Side-chain preferences of a minibinder against an Actinobaculum CHAD domain-containing protein

The target is a CHAD domain-containing protein from Actinobaculum, possibly just one domain of it, with this sequence: MAAKLAVATFAKERRPMGKIRLIRQVFKLAKRLGPAALIVATKYGPKLQELIKSNPTAVNKITDRLHQVVQSKEQNSNSPKGLAERTRVLKEQVTYLYASANTAEVAKQASEWRAKLDSIDRSIPVLAAMSRSKRGPERKALSKRLDALSEEIMAASLADDIEDAEFEEEWKNRAE

The starting design is a 77-residue minibinder: SDEEEFRRLTKAEHELVDQLRKADKEEAEEIFEKYDEVAAEAIRVRIRMFEKGRSYPPSDYEGYEELYAEVRELRRR

Predicted starting complex, target first:
Amino acid sequence: MAAKLAVATFAKERRPMGKIRLIRQVFKLAKRLGPAALIVATKYGPKLQELIKSNPTAVNKITDRLHQVVQSKEQNSNSPKGLAERTRVLKEQVTYLYASANTAEVAKQASEWRAKLDSIDRSIPVLAAMSRSKRGPERKALSKRLDALSEEIMAASLADDIEDAEFEEEWKNRAE
Amino acid sequence: SDEEEFRRLTKAEHELVDQLRKADKEEAEEIFEKYDEVAAEAIRVRIRMFEKGRSYPPSDYEGYEELYAEVRELRRR
Repeated sequence: MAAKLAVATFAKERRPMGKIRLIRQVFKLAKRLGPAALIVATKYGPKLQELIKSNPTAVNKITDRLHQVVQSKEQNSNSPKGLAERTRVLKEQVTYLYASANTAEVAKQASEWRAKLDSIDRSIPVLAAMSRSKRGPERKALSKRLDALSEEIMAASLADDIEDAEFEEEWKNRAE
Repeated sequence: SDEEEFRRLTKAEHELVDQLRKADKEEAEEIFEKYDEVAAEAIRVRIRMFEKGRSYPPSDYEGYEELYAEVRELRRR
């Protein structure tokens, strides 16, 4: 039993999935984030298929970012600690989006999302100061806002990441 | 306005913590119940401002982490 688990653990090192499975994974992750992310995945589907052939490392990075946010959303409780961890993960995504933004509009949007995450972050200690029996409605309200932000931020990040990967490929080919 | 409500609730939070610092056990239970009502309303105001695309100035949050940590300590007795 231990030897099989150890072999499975080592086999888990990131190996590229087949083209069909990687595309399905992006769509499954986008669907779990919400309609806006799924719309972007659909719009960029053909470009994603091309990138799997030309720049599979970039597609794996995109998939890993989606996976991180989906896991954060699904694996964290709505306790103050869980909400704080979700907020932290989204702040990392917004920071990356700001640094990688292709337009001033995307950079501005990232700044606005950061301000909203800061507001949620500042509400979490208030929630933690309340008695546990009275936190329910406010936990749900904050969780709902984080769900909406996760969807919006990752929809924008998916589009930006795909465009960045395409530009990187075009530049590499031209430089040769 | 939501900014007026935020400031009103902030003042109420500080006043209730001042009362908690002076309270005995029996007084504290009643004050904590009032604090929980004010805190819930404060979160709802922040959510409303969030939904309207507004945020609080950083100066309005000065000292809040210490205040909330103190409330948690006072609950422990």

The site is a mostly helical stretch of the target, from Glu112 to Leu149. It combines nonpolar residues, including the run from Pro125 to Met130, with charged ones such as Arg122, Lys134, Glu138 and Arg145. Met130 and Ser131 lie in a loop. All structures and outcomes below are computed from models of the interface, not measured.

1. Y68E ranks lower than the starting design. Binder Tyr68, on helix 3, rests against target Pro125, Val126 and Ala129. Putting a charge on this nonpolar patch may cost packing in this background, but the mutant cannot be placed reliably on the target, so the cause is uncertain.

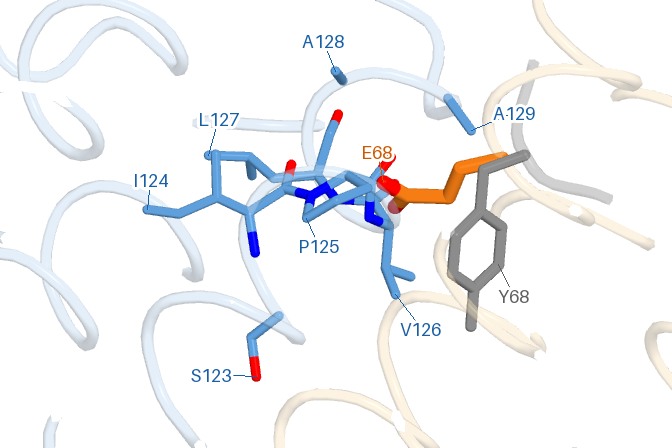
Y68E overlaid on the earlier design's pose, with the old side chain gray, the new one orange and target residues, including Pro125, Val126 and Ala129, blue. These views use one predicted model apiece and draw its polar contacts as dashes; the text goes by what most predictions agree on, which may be fewer bonds.

2. D36H is strongly disfavored by the calculation. On binder helix 2, Asp36 hydrogen bonds to the backbone and side chain of target Ser131 and touches Lys134. The mutant has no dependable pose; a bulkier, mostly neutral ring probably cannot reproduce the carboxylate's fit against the loop.

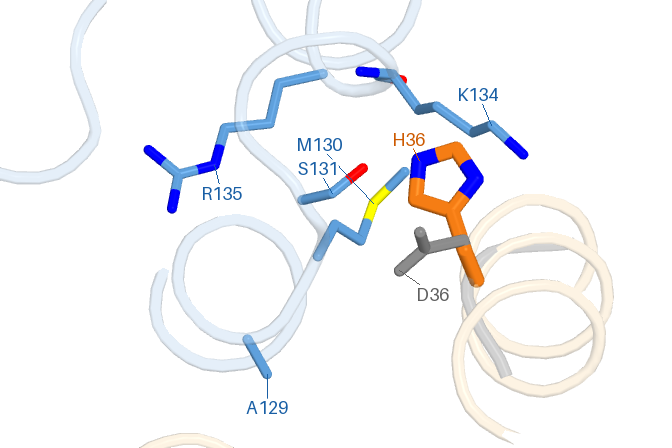
D36H on the earlier pose, beside target Ser131 and Lys134.

3. A40K underperforms badly in silico. Binder Ala40, on helix 2, lies against target Glu138. Lysine could in principle pair with that acid, yet no clear binding mode emerges. There may be too little room, or target Lys134 may repel the added charge.

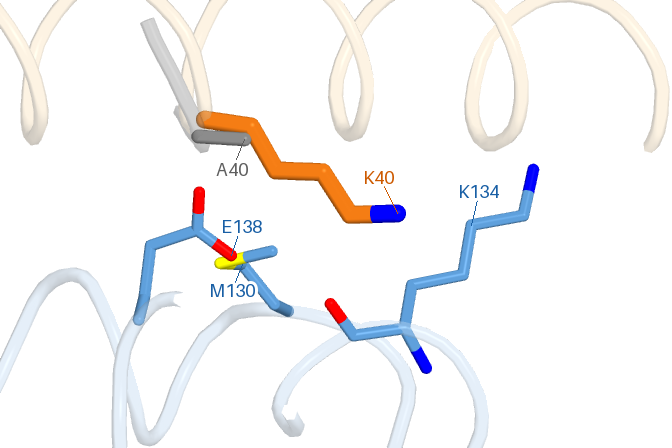
A40K on the earlier pose, with target Met130, Lys134 and Glu138.

4. I43L+R44D+E51I is predicted to bind far worse than the start. On binder helix 2, Ile43 nestles among target Val126, Leu127, Glu138 and Leu142, while Arg44 and Glu51 form salt bridges with target Glu138 and Arg145, respectively. The mutant's placement is uncertain. Losing that charge pairing is a plausible cause, though no single substitution can be blamed.

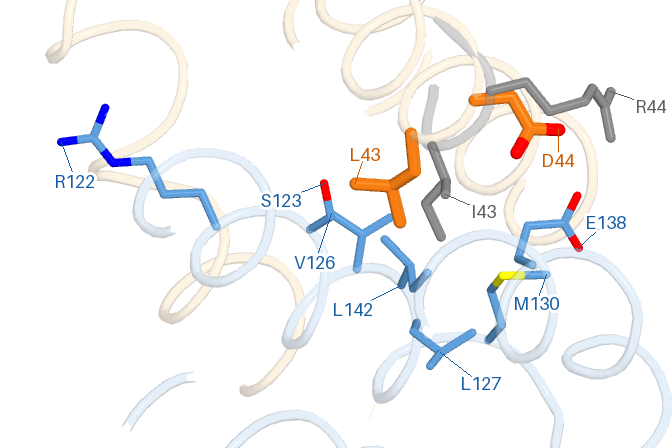
I43L and R44D on the earlier pose, with target Val126, Leu127, Glu138 and Leu142.

5. E51D ranks far higher and becomes the best design so far. Binder Asp51 makes a salt bridge with target Arg145 just as glutamate does, so the contacts alone do not explain the gain. Being one methylene shorter, aspartate may hold the charge at a better distance with less flexibility.

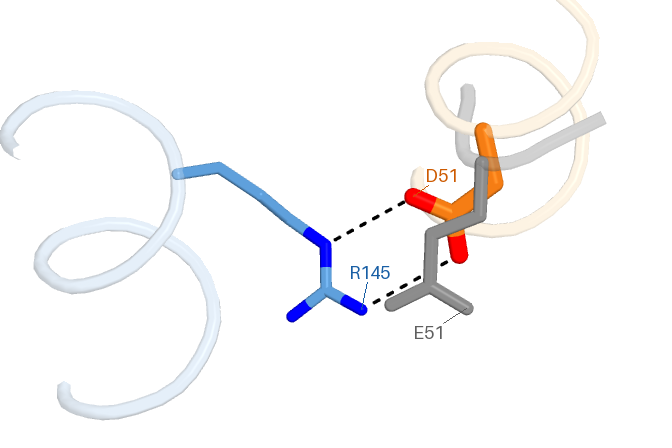
E51D beside target Arg145.

6. Y68E, now added to E51D, leaves the ranking essentially unchanged and is not kept. Binder Glu68 still meets target Pro125 and Ala129, and trades Val126 for Ala128. The ring thus appears dispensable here, unlike in the first mutant, perhaps because Asp51 steadies the interface.

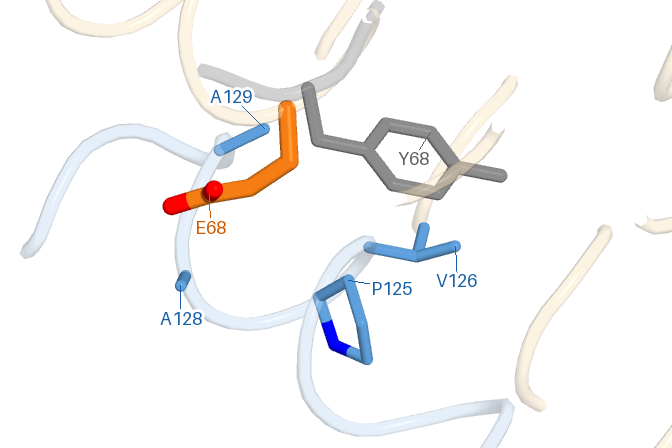
Y68E with target Pro125, Val126, Ala128 and Ala129.

7. R46L+Y56P+Y68E outperforms the E51D design in silico, and all three substitutions carry forward. On binder helix 2, Arg46 has a backbone hydrogen bond to target Ser119 and leans on Ser123, whereas Leu46 simply rests against Ser119. In the binder loop, Tyr56 has a backbone hydrogen bond to target Arg122, while Pro56 only grazes Ser119. Glu68 sits as in the previous mutant. Since Y68E alone is neutral, the gain presumably involves the other substitutions or the combination. Proline may stiffen the loop, and leucine removes a positive charge near target Arg122, but neither effect is isolated.

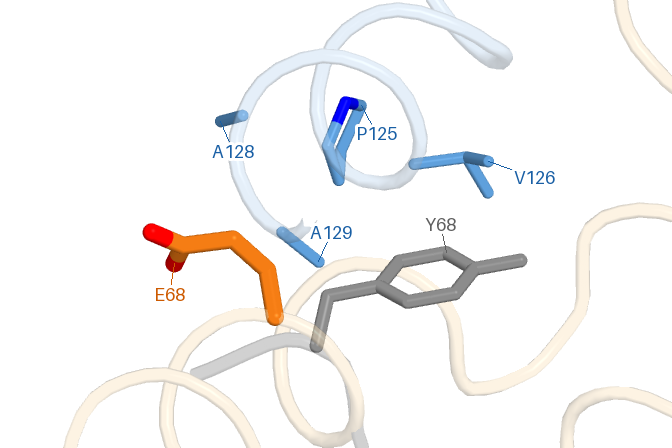
The Y68E substitution of this mutant, with target Pro125, Val126, Ala128 and Ala129.

8. D51E is computed to be highly unfavorable relative to the best design so far. It replaces the binder aspartate paired with target Arg145, and the complex is no longer modelled with confidence. The preference for the shorter acid now holds in two backgrounds, suggesting that reach matters as well as charge.

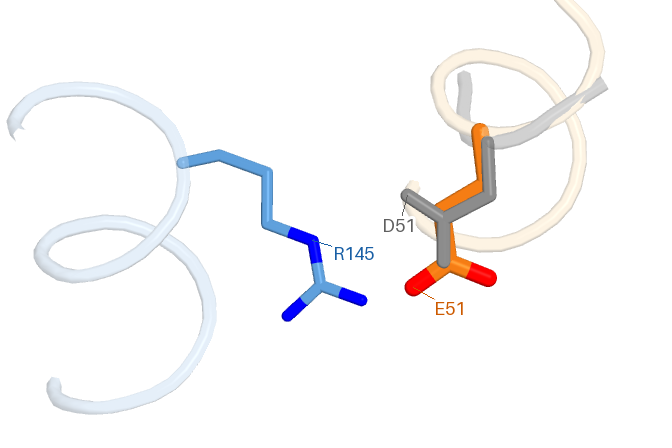
D51E on the earlier pose, next to target Arg145.

9. P58Q+Y61S+R75L ranks much lower. In the binder loop, Pro58 touches target Arg122, and Tyr61 hydrogen bonds to target Ser119 while lying against Arg122 and Ser123. Binder Arg75, on helix 3, hydrogen bonds to the backbone of target Ala129 and contacts Ser131. Serine lacks tyrosine's reach and a leucine side chain cannot hydrogen bond, so separate parts of the interface may suffer together. Without a trustworthy pose or single substitutions, their shares remain unknown.

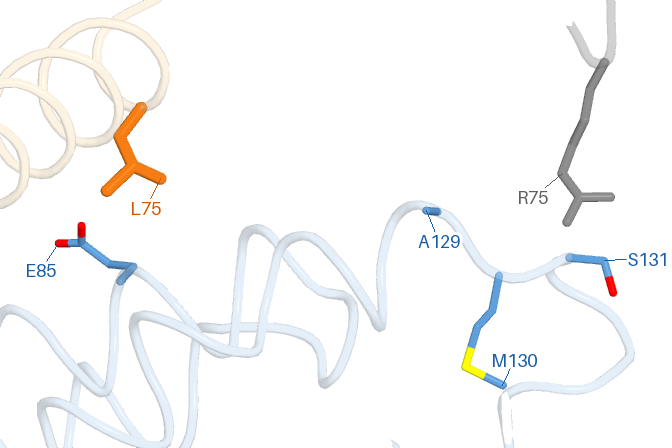
R75L on the earlier pose, with target Ala129, Met130 and Ser131.

10. Y64A is favored by the calculation and joins the best design so far. Binder Tyr64, on helix 3, covers target Pro125 and Val126, whereas alanine merely brushes Arg122. New contacts appear elsewhere: binder Phe6 and Leu46 reach target Arg122, and binder Ile43 reaches Ser123. Removing the ring seems to let neighboring side chains settle against the target, so a residue that makes contacts can still be in the way.

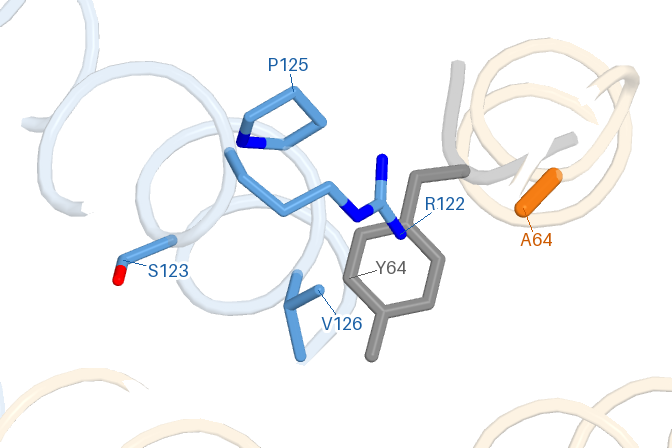
Y64A with target Arg122, Ser123, Pro125 and Val126.

11. With D36K, predicted binding is far worse. Binder Asp36 hydrogen bonds to the backbone of target Ser131, and the mutant yields no reliable arrangement. Lysine's charged amine cannot accept a hydrogen bond and would sit near target Lys134, either of which could account for the drop.

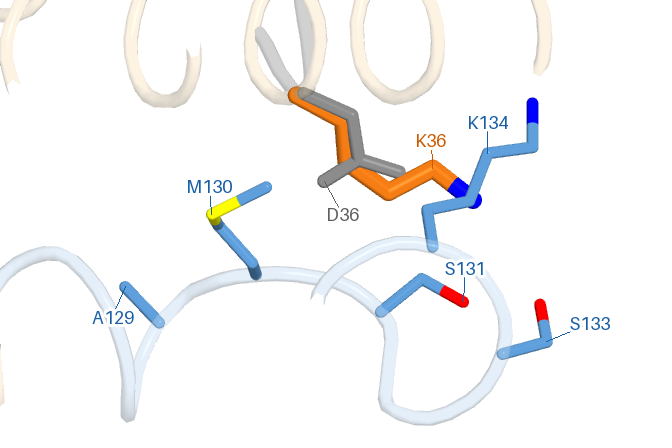
D36K on the earlier pose, near target Ser131 and Lys134.

12. D51S underperforms by a wide margin in silico. Serine is small and polar but cannot replace the salt bridge from binder Asp51 to target Arg145. The pose becomes uncertain, and shortness without charge appears insufficient.

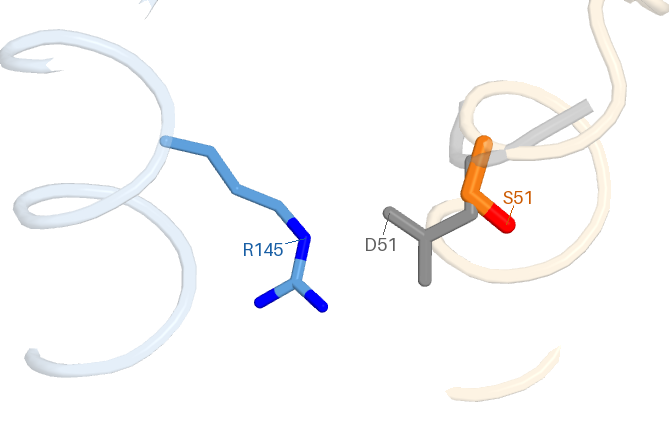
D51S on the earlier pose, with target Arg145.

13. D51Y is heavily disfavored by the calculation. Tyrosine can stack against arginine, but no convincing complex shows it doing so with target Arg145. Losing the binder's salt bridge while adding bulk is the likely problem.

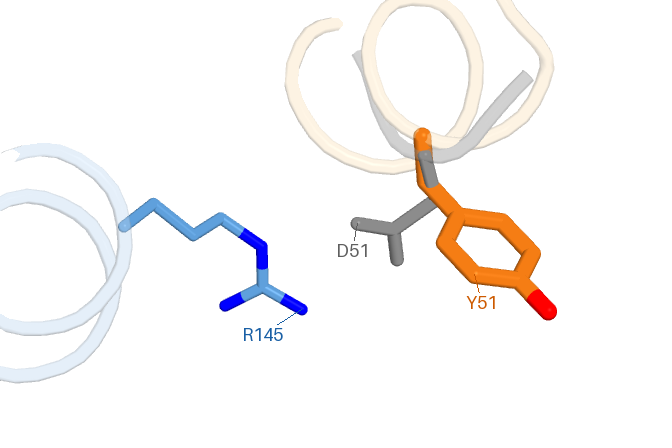
D51Y on the earlier pose, alongside target Arg145.

14. D36E ranks far below the best design so far. The charge is preserved, yet the model is too uncertain to show whether binder Glu36 retains the hydrogen bond to the backbone of target Ser131. Together with histidine and lysine, this suggests that the loop needs aspartate's particular geometry.

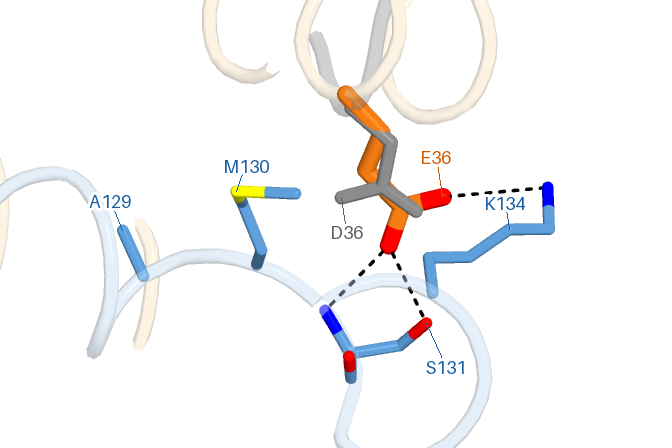
D36E with target Ala129, Met130, Ser131 and Lys134.

15. L46M+G53Y+R72H is computed to be very unfavorable. Binder Leu46 sits against target Arg122 and Ser123, Gly53 in the binder loop skims target Glu112, Ala115 and Lys116, and Arg72 on helix 3 lies over target Ala128 and Ala129. The mutant's contacts cannot be assigned. Tyrosine might crowd the site or distort a turn that needs glycine, but either of the other substitutions could be responsible.

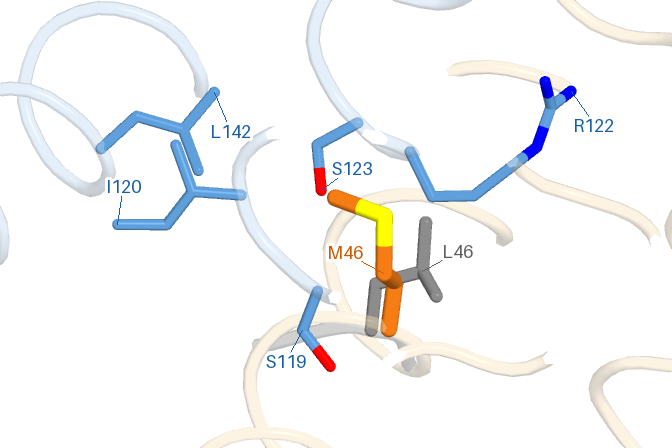
L46M on the earlier pose, with target Ser119, Arg122 and Ser123.

The best design overall is mutant 10, which carries R46L+E51D+Y56P+Y64A+Y68E. It ranks far higher than the start and has a confidently predicted interface.

Its sequence is: SDEEEFRRLTKAEHELVDQLRKADKEEAEEIFEKYDEVAAEAIRVLIRMFDKGRSPPPSDYEGAEELEAEVRELRRR

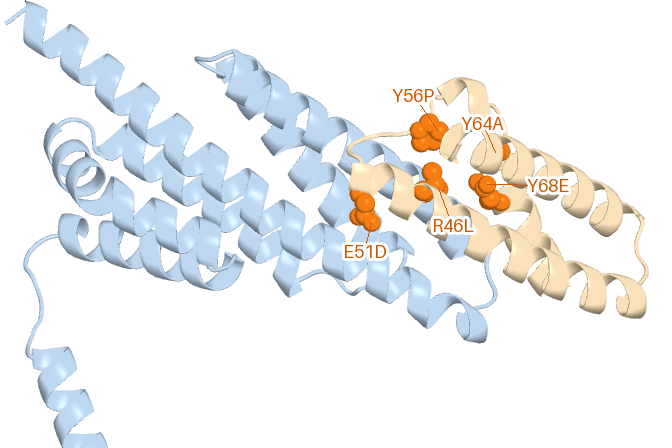
The final complex, with the target pale blue, the binder pale orange and side chains that differ from the start as orange spheres.

The predictions favor a binder with a short acid toward each end of the contact face of helix 2: Asp36 for the backbone of target Ser131, and Asp51 for target Arg145. Every alternative tried at either position ranks far lower, even glutamate. Along the same helix, binder Ala39, Ile43, Ile47 and Phe50 meet nonpolar target residues including Met130, Val126, Leu142 and Leu149, and binder Arg44 pairs with target Glu138. These roles rest on modelled contacts, as none of these residues is changed alone.

On helix 3, the calculation prefers alanine to tyrosine at binder position 64. Glu68 is tolerated once Asp51 is present, and in the final model it forms a salt bridge with target Arg122. Binder Leu46 and Pro56 are supported only as part of a group. The changes to avoid are replacing either key aspartate and putting lysine at binder position 40. Binder Gly53, Pro58, Tyr61, Arg72 and Arg75 are also safest left as they are, although the evidence there comes only from combined substitutions.